# A nanobody at the surface of MraZ

The target is MraZ, a bacterial transcriptional regulator, here from Eubacteriales. The site spans several strands, their neighbouring loops and a short helix, and mixes charged and nonpolar side chains.

Target sequence: MLIGQYKHNVDLKGRLIMPQKFRDDLGETYIVTRGLDSCLFVYPMKEWEVLAERIKALPMAKGRELQRFFFANAEEVVTDAQGRMLIPANLRQYAGLKKEAVVIGSLTRVEIWDRQSWENACENLTGSAVEEAMIELGF

Starting nanobody (VHH): QVQLQESGGGLVQPGGSLRLSCAASGDTSDIVQMGWYRQSPGKQRELVATITDDGITSHVYSVKGRFTISRENAKNAWYLQMNSLKPEDTGVYYCHAQGEYYPPSWGQGTQVTVSS

Here is the predicted structure of the unmutated complex.
Amino acid sequence: MLIGQYKHNVDLKGRLIMPQKFRDDLGETYIVTRGLDSCLFVYPMKEWEVLAERIKALPMAKGRELQRFFFANAEEVVTDAQGRMLIPANLRQYAGLKKEAVVIGSLTRVEIWDRQSWENACENLTGSAVEEAMIELGF
Amino acid sequence: QVQLQESGGGLVQPGGSLRLSCAASGDTSDIVQMGWYRQSPGKQRELVATITDDGITSHVYSVKGRFTISRENAKNAWYLQMNSLKPEDTGVYYCHAQGEYYPPSWGQGTQVTVSS
Repeated sequence: MLIGQYKHNVDLKGRLIMPQKFRDDLGETYIVTRGLDSCLFVYPMKEWEVLAERIKALPMAKGRELQRFFFANAEEVVTDAQGRMLIPANLRQYAGLKKEAVVIGSLTRVEIWDRQSWENACENLTGSAVEEAMIELGF
Repeated sequence: QVQLQESGGGLVQPGGSLRLSCAASGDTSDIVQMGWYRQSPGKQRELVATITDDGITSHVYSVKGRFTISRENAKNAWYLQMNSLKPEDTGVYYCHAQGEYYPPSWGQGTQVTVSS
């Protein structure tokens, strides 16, 4: 179960330290792709396969857009021996990643955010809004 | 973009050695990580070893101590020294380059056969 948040810098080549707590769950190779809200989603291979099966089961009209969004922009990446992963330039551009990044655990995936984008997202997520959503979904 | 060409594969007896070479051409300044993968019969392609442009190496457990990845300083070539070969090492070996701006590049593959 992926939880917590960590602040790390992106180096000049686009490399980012993957927190040690996430590396065991991610495995040796894993997938990085576009996320929702202009962040990046990082999937362990098993969770990536679950997403793929769910998208394959959708009606073709809706399934095609999800395939283009998530799969056309996905790359398999490897953490090096120093714990670094390369974030491809096109994905860094999509997420607006500059120097400072926030790496979060989100149950079944990791997310990578530009620090400013993460702070903005957190300011918009209030306890009142979350409470209302939880009541609607039966929590 | 980057073009990759492997050489050095072949047939060898168990316990023998081979040295694979990968020659890179094109936009080699884009390369950030170089590596070797292999595909054994009936299995998926798997990572074997990597080396970064700043010299950090990594080897998968099954080859640690037997295989050594190395590279040229100019990122035009990298190598896989394979010692103490086992029949389980049989497969097609692919060199791989991951770039900052261009999608990863793959070689065509070179066959390594360890006959027992």

All structures and binding outcomes here are computed, and none has been checked by experiment. Numbering runs sequentially along each chain rather than following an antibody scheme. Every mutation is in the nanobody, and each variant is built on and compared with the running best, initially the starting design. Mutations carry forward only when a variant takes over that role.

## CDR2 and CDR3

Asp54 in CDR2 forms salt bridges with the target's Arg15 and Arg84, while Tyr101 in CDR3 rests on target Ala89. What does Asp54Ser/Tyr101Asn do?

Prediction: Computed binding goes down sharply, and no reliable complex emerges. Serine cannot balance two arginines and asparagine offers less packing surface, so either mutation could be responsible.

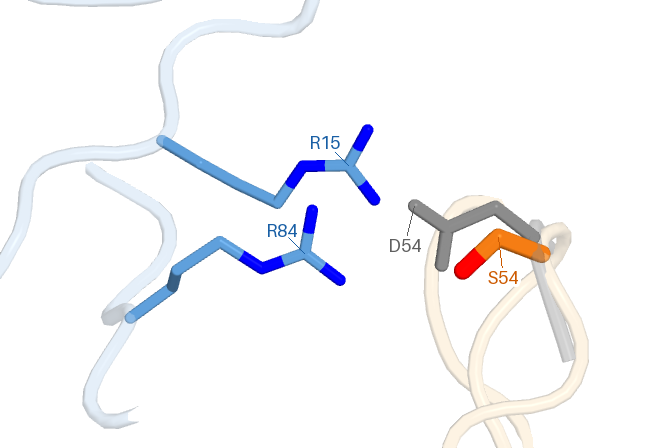
Asp54Ser laid onto the earlier design's pose near Arg15 and Arg84, with the old side chain gray, the new one orange and target residues blue. Each close-up shows one of several predicted models, with close polar atoms joined by dashes; the text counts only contacts that most of the models share.

Gly99 in CDR3 only grazes the target's Leu86. How does Gly99Phe fare?

Prediction: Computed binding goes down, and the nanobody's placement becomes uncertain. The loop in its present form may need glycine's flexibility or lack room for a ring.

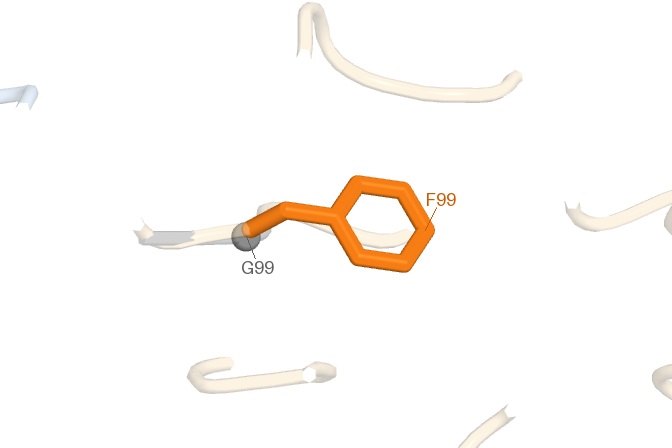
Gly99Phe, with no target residue near enough to draw.

Thr57 in CDR2 brushes the target's Ala81. What follows from Thr57Ile?

Prediction: Computed binding holds about steady. Isoleucine makes the same faint contact, though the nanobody's Val32 stops packing on target Arg15. Position 57 seems too peripheral for extra hydrophobicity to count.

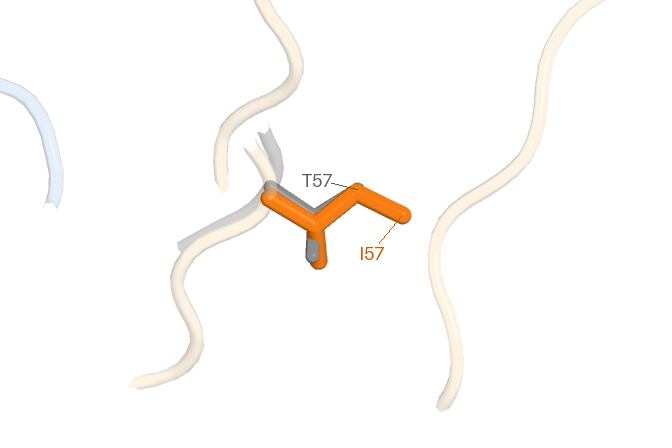
Thr57Ile, with no target residue within drawing range.

In CDR2, Thr52 lies against the target's Asp80, and Ile56 against its Ala81 and Gln82. What happens with Thr52Glu/Ile56Thr?

Prediction: There is a large drop in computed binding, with no dependable pose. Glutamate may repel Asp80, and threonine would cover less of the target loop than isoleucine. The two effects cannot be separated.

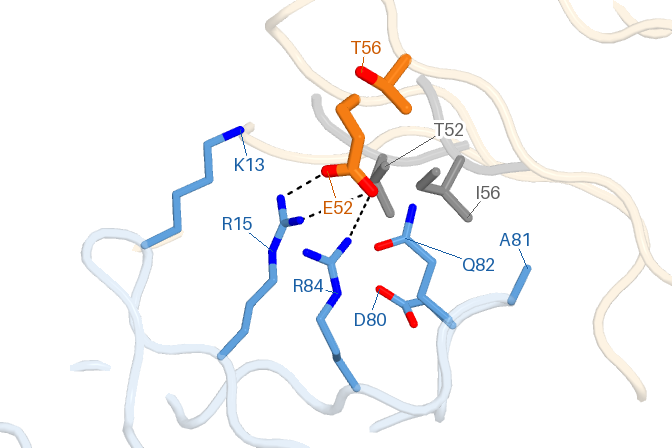
Thr52Glu/Ile56Thr, with target residues including Asp80, Ala81 and Gln82.

Asp54 pairs with the target's two arginines, and nearby Ser58 hardly reaches target Ala81. Where does Asp54Glu/Ser58Tyr lead?

Prediction: Down goes computed binding, although Glu54 keeps both salt bridges and Tyr58 hydrogen-bonds to target Glu28. Val32 loses its packing on Arg15, and the nanobody's Lys75 moves away from the like-charged target Lys13. These contacts do not clearly explain the decline.

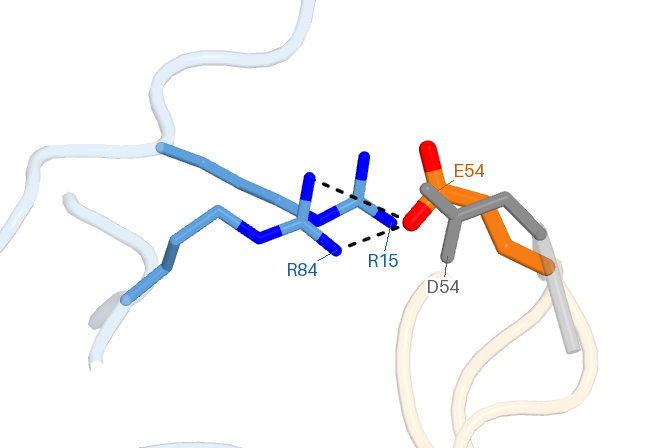
Asp54Glu beside the target's Arg15 and Arg84.

## CDR1 and its neighbouring loops

Val32 in CDR1 packs against the target's Arg15 and Leu86, while Thr57 skims its Ala81. What is the effect of Val32Leu/Thr57Ser?

Prediction: Computed binding falls. Leu32 packs on target Lys13 and Leu86 and makes a backbone hydrogen bond to Arg15, while Ser57 stays marginal. The nanobody's Glu100 shifts its packing from Lys13 to target Arg92. The longer leucine may displace its neighbours, but it is not tested alone.

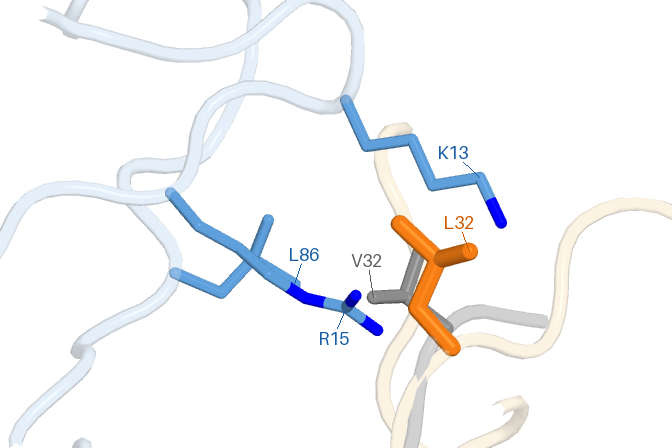
Val32Leu among the target's Lys13, Arg15 and Leu86.

Gln33 in CDR1 lightly touches the target's Val78 and Asp80, and Gln98 in CDR3 leans on its Leu86. How does Gln33His/Gln98Ser compare?

Prediction: Computed binding goes down steeply, leaving the docking unresolved. Serine may be too short to cover Leu86, or histidine's rigid ring may fit poorly.

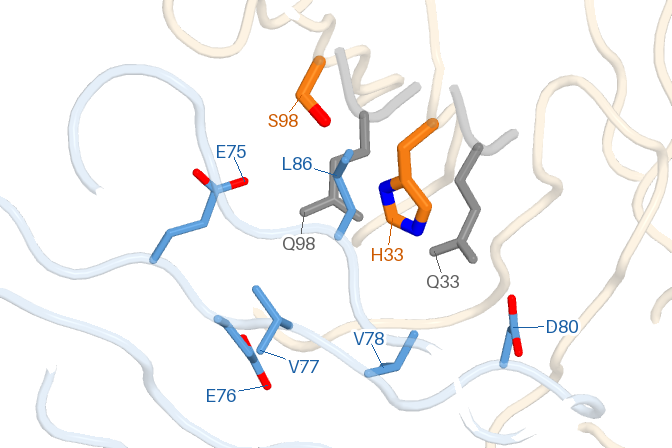
Gln33His/Gln98Ser, with target residues including Glu75, Val78, Asp80 and Leu86.

Asp53 in CDR2 forms salt bridges with the target's Lys13 and Arg15, and Ile56 packs on its Ala81 and Gln82. What comes of Asp53Tyr/Ile56Arg?

Prediction: The loss in computed binding is large, and no trustworthy pose is found. Removing an acid and adding a base probably suits this positively charged patch poorly, and the added bulk may contribute.

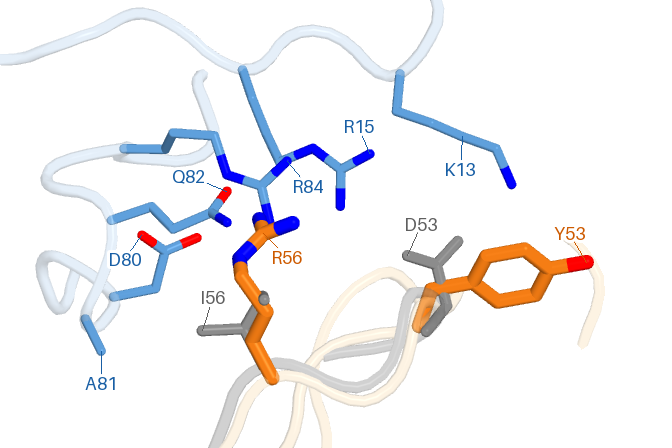
Asp53Tyr/Ile56Arg laid onto the earlier design's pose, near target Lys13, Arg15, Ala81, Gln82 and Arg84.

## The target's charged patches

Glu100 in CDR3 packs on the target's Lys13, forms a salt bridge with its Arg92 and shares a backbone hydrogen bond with its Ala89. Pro104 barely meets target Glu75. What does Glu100Ala/Pro104Ser bring?

Prediction: Computed binding goes up, and this variant becomes the running best. Ala100 keeps only the backbone bond, Ser104 hydrogen-bonds to Glu75, and the framework's Leu47 settles on target Thr29. The salt bridge appears dispensable, perhaps because exposed charge pairs gain little in water. Neither mutation can take sole credit.

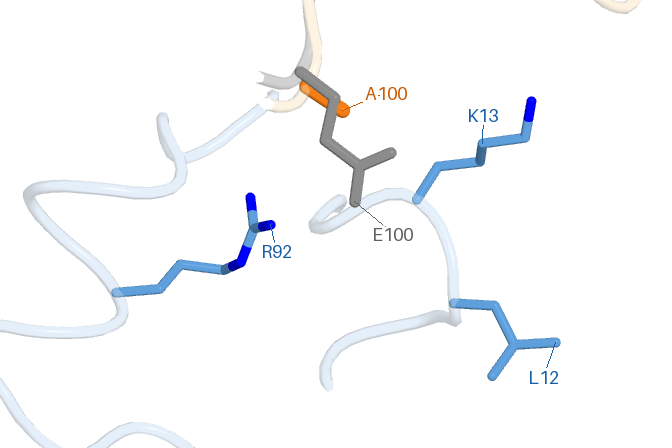
Glu100Ala near the target's Leu12, Lys13 and Arg92.

Ile56 still covers the target's Ala81 and Gln82, and Gly99 still grazes its Leu86. What about Ile56Asn/Gly99Leu?

Prediction: This pair sends computed binding down. Asn56 packs only on Gln82, and Leu99 gains no real contact. Asp54 also loses its bridge to Arg15, and Gln98 its packing on Leu86. Thinner packing across the interface is a plausible cause.

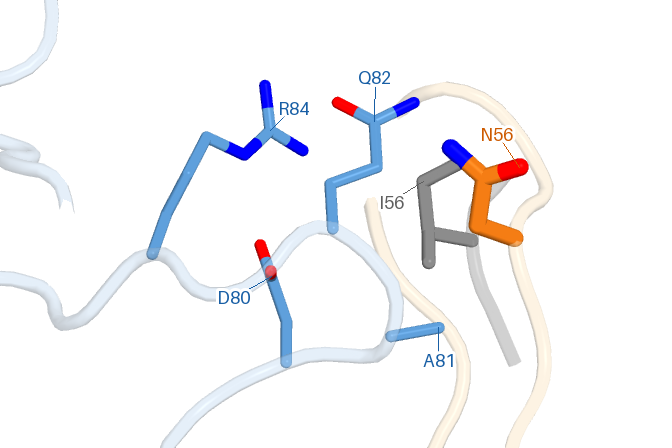
Ile56Asn beside the target's Asp80, Ala81, Gln82 and Arg84.

Asp54 bridges the target's Arg15 and Arg84, while Tyr101 now only brushes its Ala89. How does Asp54Glu/Tyr101Trp turn out?

Prediction: Computed binding is essentially unchanged. Glu54 retains both bridges, Trp101 skims target Ala89 and Arg92, and Val32 loses its packing on Arg15. Glutamate thus looks tolerable here, which casts some suspicion on Tyr58 in the earlier pairing, although the backgrounds differ.

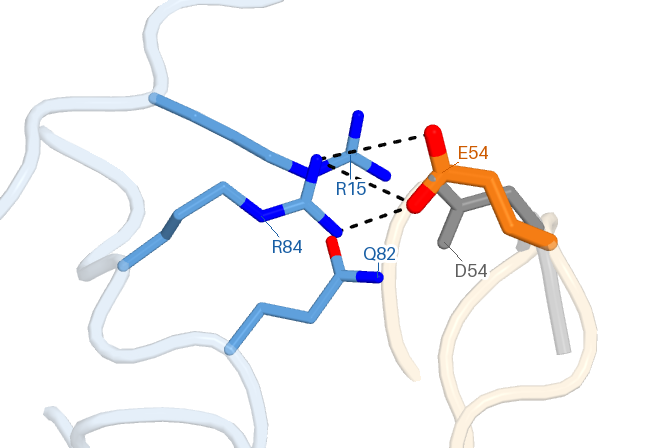
Asp54Glu with the target's Arg15, Gln82 and Arg84.

Asp53 pairs with the target's Lys13 and Arg15, and Thr57 sits at the edge of its Ala81. What results from Asp53Ser/Thr57Glu?

Prediction: Computed binding goes down. Ser53 offers a hydrogen bond to Lys13 in place of two salt bridges, Glu57 remains peripheral, and Ala100 loses its backbone bond to target Ala89. The missing charge at 53 is the likeliest cause, and an acid at 57 seems too distant to substitute.

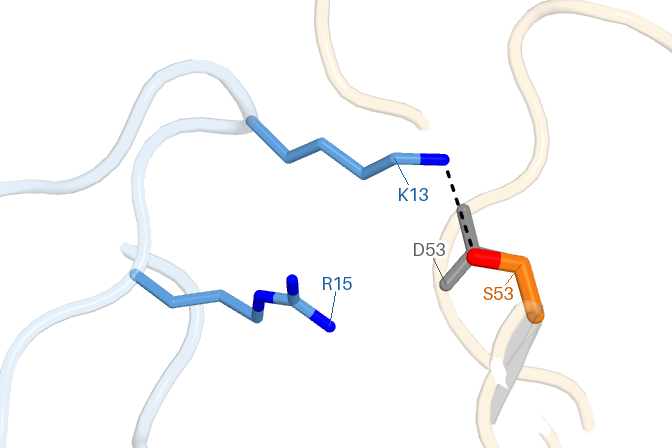
Asp53Ser next to the target's Lys13 and Arg15.

Asp54 engages both Arg15 and Arg84 of the target. What does Asp54Thr do by itself?

Prediction: Computed binding plunges, and the complex cannot be placed with confidence. This single mutation isolates the position. Since glutamate preserves the bridges and both neutral replacements accompany a lost pose, negative charge is probably what matters.

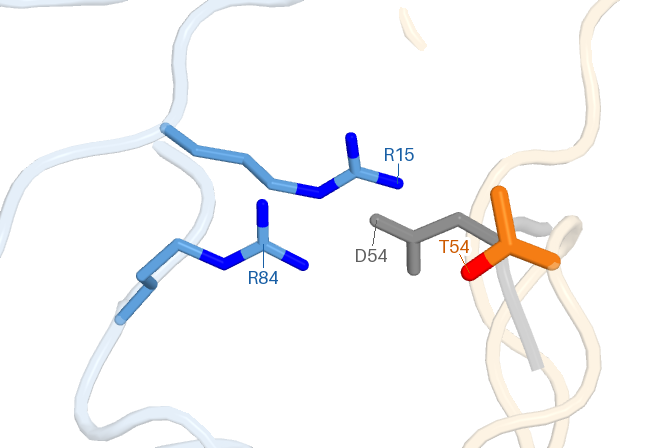
Asp54Thr near the target's Arg15 and Arg84.

## CDR3 between the target's strands and helix

Gln98 packs on the target's Leu86, which Gly99 scarcely touches. How does Gln98Asn/Gly99Phe fare?

Prediction: Computed binding goes up, giving a new running best with a shifted pose. Asn98 keeps the Leu86 contact and hydrogen-bonds to target Glu75, while Phe99 makes a backbone hydrogen bond to target Arg92. Gln33 now packs on Leu86, and the framework's Tyr37 and Leu47 hydrogen-bond to target Glu76. In exchange, Val32 stops packing on Arg15, Thr52 stops packing on Asp80, and Asp54 loses its Arg15 bridge.

Gly99Phe alone lowered computed binding in the starting design, so its effect seems to depend on context. Asn98 or the changes at 100 and 104 may let the loop accommodate it.

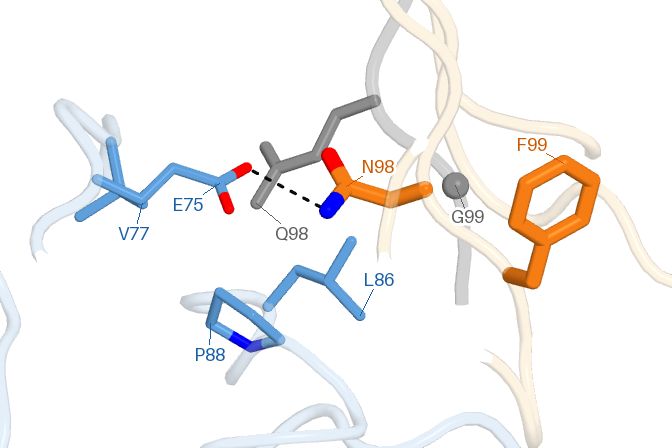
Gln98Asn/Gly99Phe with the target's Glu75, Val77, Leu86 and Pro88.

In the shifted pose, Ala100 makes a backbone hydrogen bond to the target's Arg92. What follows from Ala100Leu?

Prediction: Computed binding rises, and Leu100 joins the running best. It keeps that bond and packs on target Lys13, while Asp53 gives up its own packing there. Leucine probably benefits from lying along lysine's hydrocarbon stem, which alanine is too short to reach.

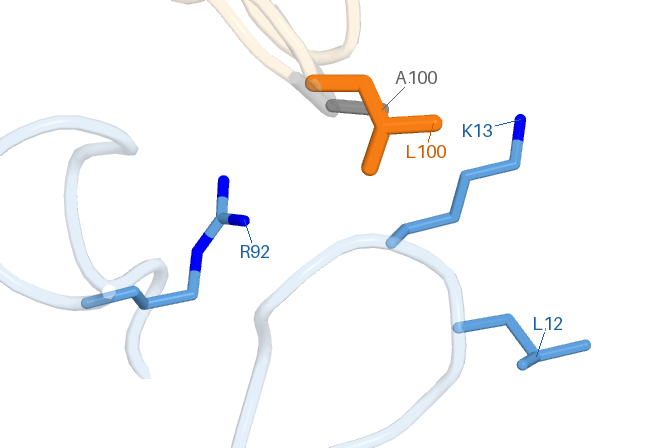
Ala100Leu near the target's Leu12, Lys13 and Arg92.

Leu100 packs on the target's Lys13 and bonds through its backbone to Arg92. Where does Leu100Ile leave the design?

Prediction: Computed binding stays about level, so leucine is retained. Isoleucine makes the same contacts, while Asp53 regains packing on Lys13 and Phe99 its backbone bond to Arg92. Nonpolar bulk seems to matter more than the branching pattern.

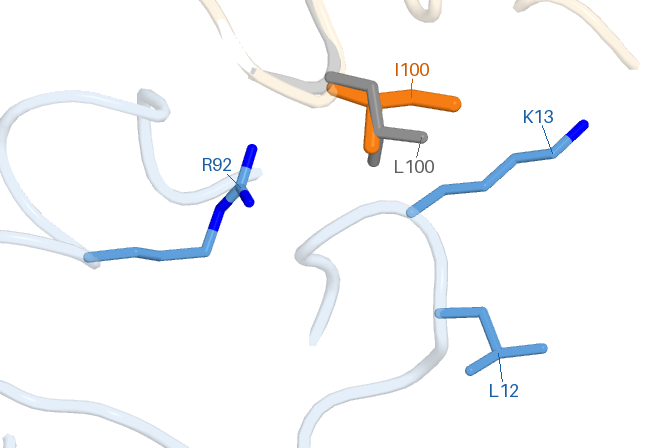
Leu100Ile near the target's Leu12, Lys13 and Arg92.

## The whole interface

The best design overall carries Gln98Asn/Gly99Phe/Glu100Leu/Pro104Ser, all in CDR3. Its computed binding is far above that of the start, and its interface is modelled with confidence.

Final nanobody: QVQLQESGGGLVQPGGSLRLSCAASGDTSDIVQMGWYRQSPGKQRELVATITDDGITSHVYSVKGRFTISRENAKNAWYLQMNSLKPEDTGVYYCHANFLYYPSSWGQGTQVTVSS

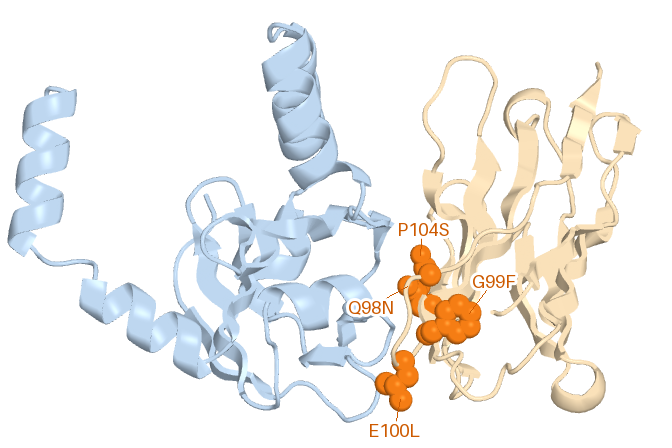
The final complex, with the target pale blue, the binder pale orange and side chains that differ from the start as orange spheres.

The predictions favor acids at nanobody positions 53 and 54, facing the target's Lys13, Arg15 and Arg84. Nearby, they favor keeping Val32 against target Lys13 and Leu86, and Ile56 against target Asp80 and Gln82.

In CDR3, they favor leucine or isoleucine at 100 to pack on Lys13, and small hydrogen-bond donors, Asn98 and Ser104, toward target Glu75. Both donors arrive with partner mutations, so their individual value is uncertain, and Phe99 is supported only in this remodelled loop. The framework completes the interface, with Tyr37 and Leu47 at target Glu76, and Val60 and Tyr61 at target Glu28.

The predictions argue most clearly against removing the charge at 54. On evidence from paired mutations, they also discourage a neutral residue at 53, an acid at 52, and polar or basic replacements at 56. Position 57 and a larger ring at 101 appear to offer little.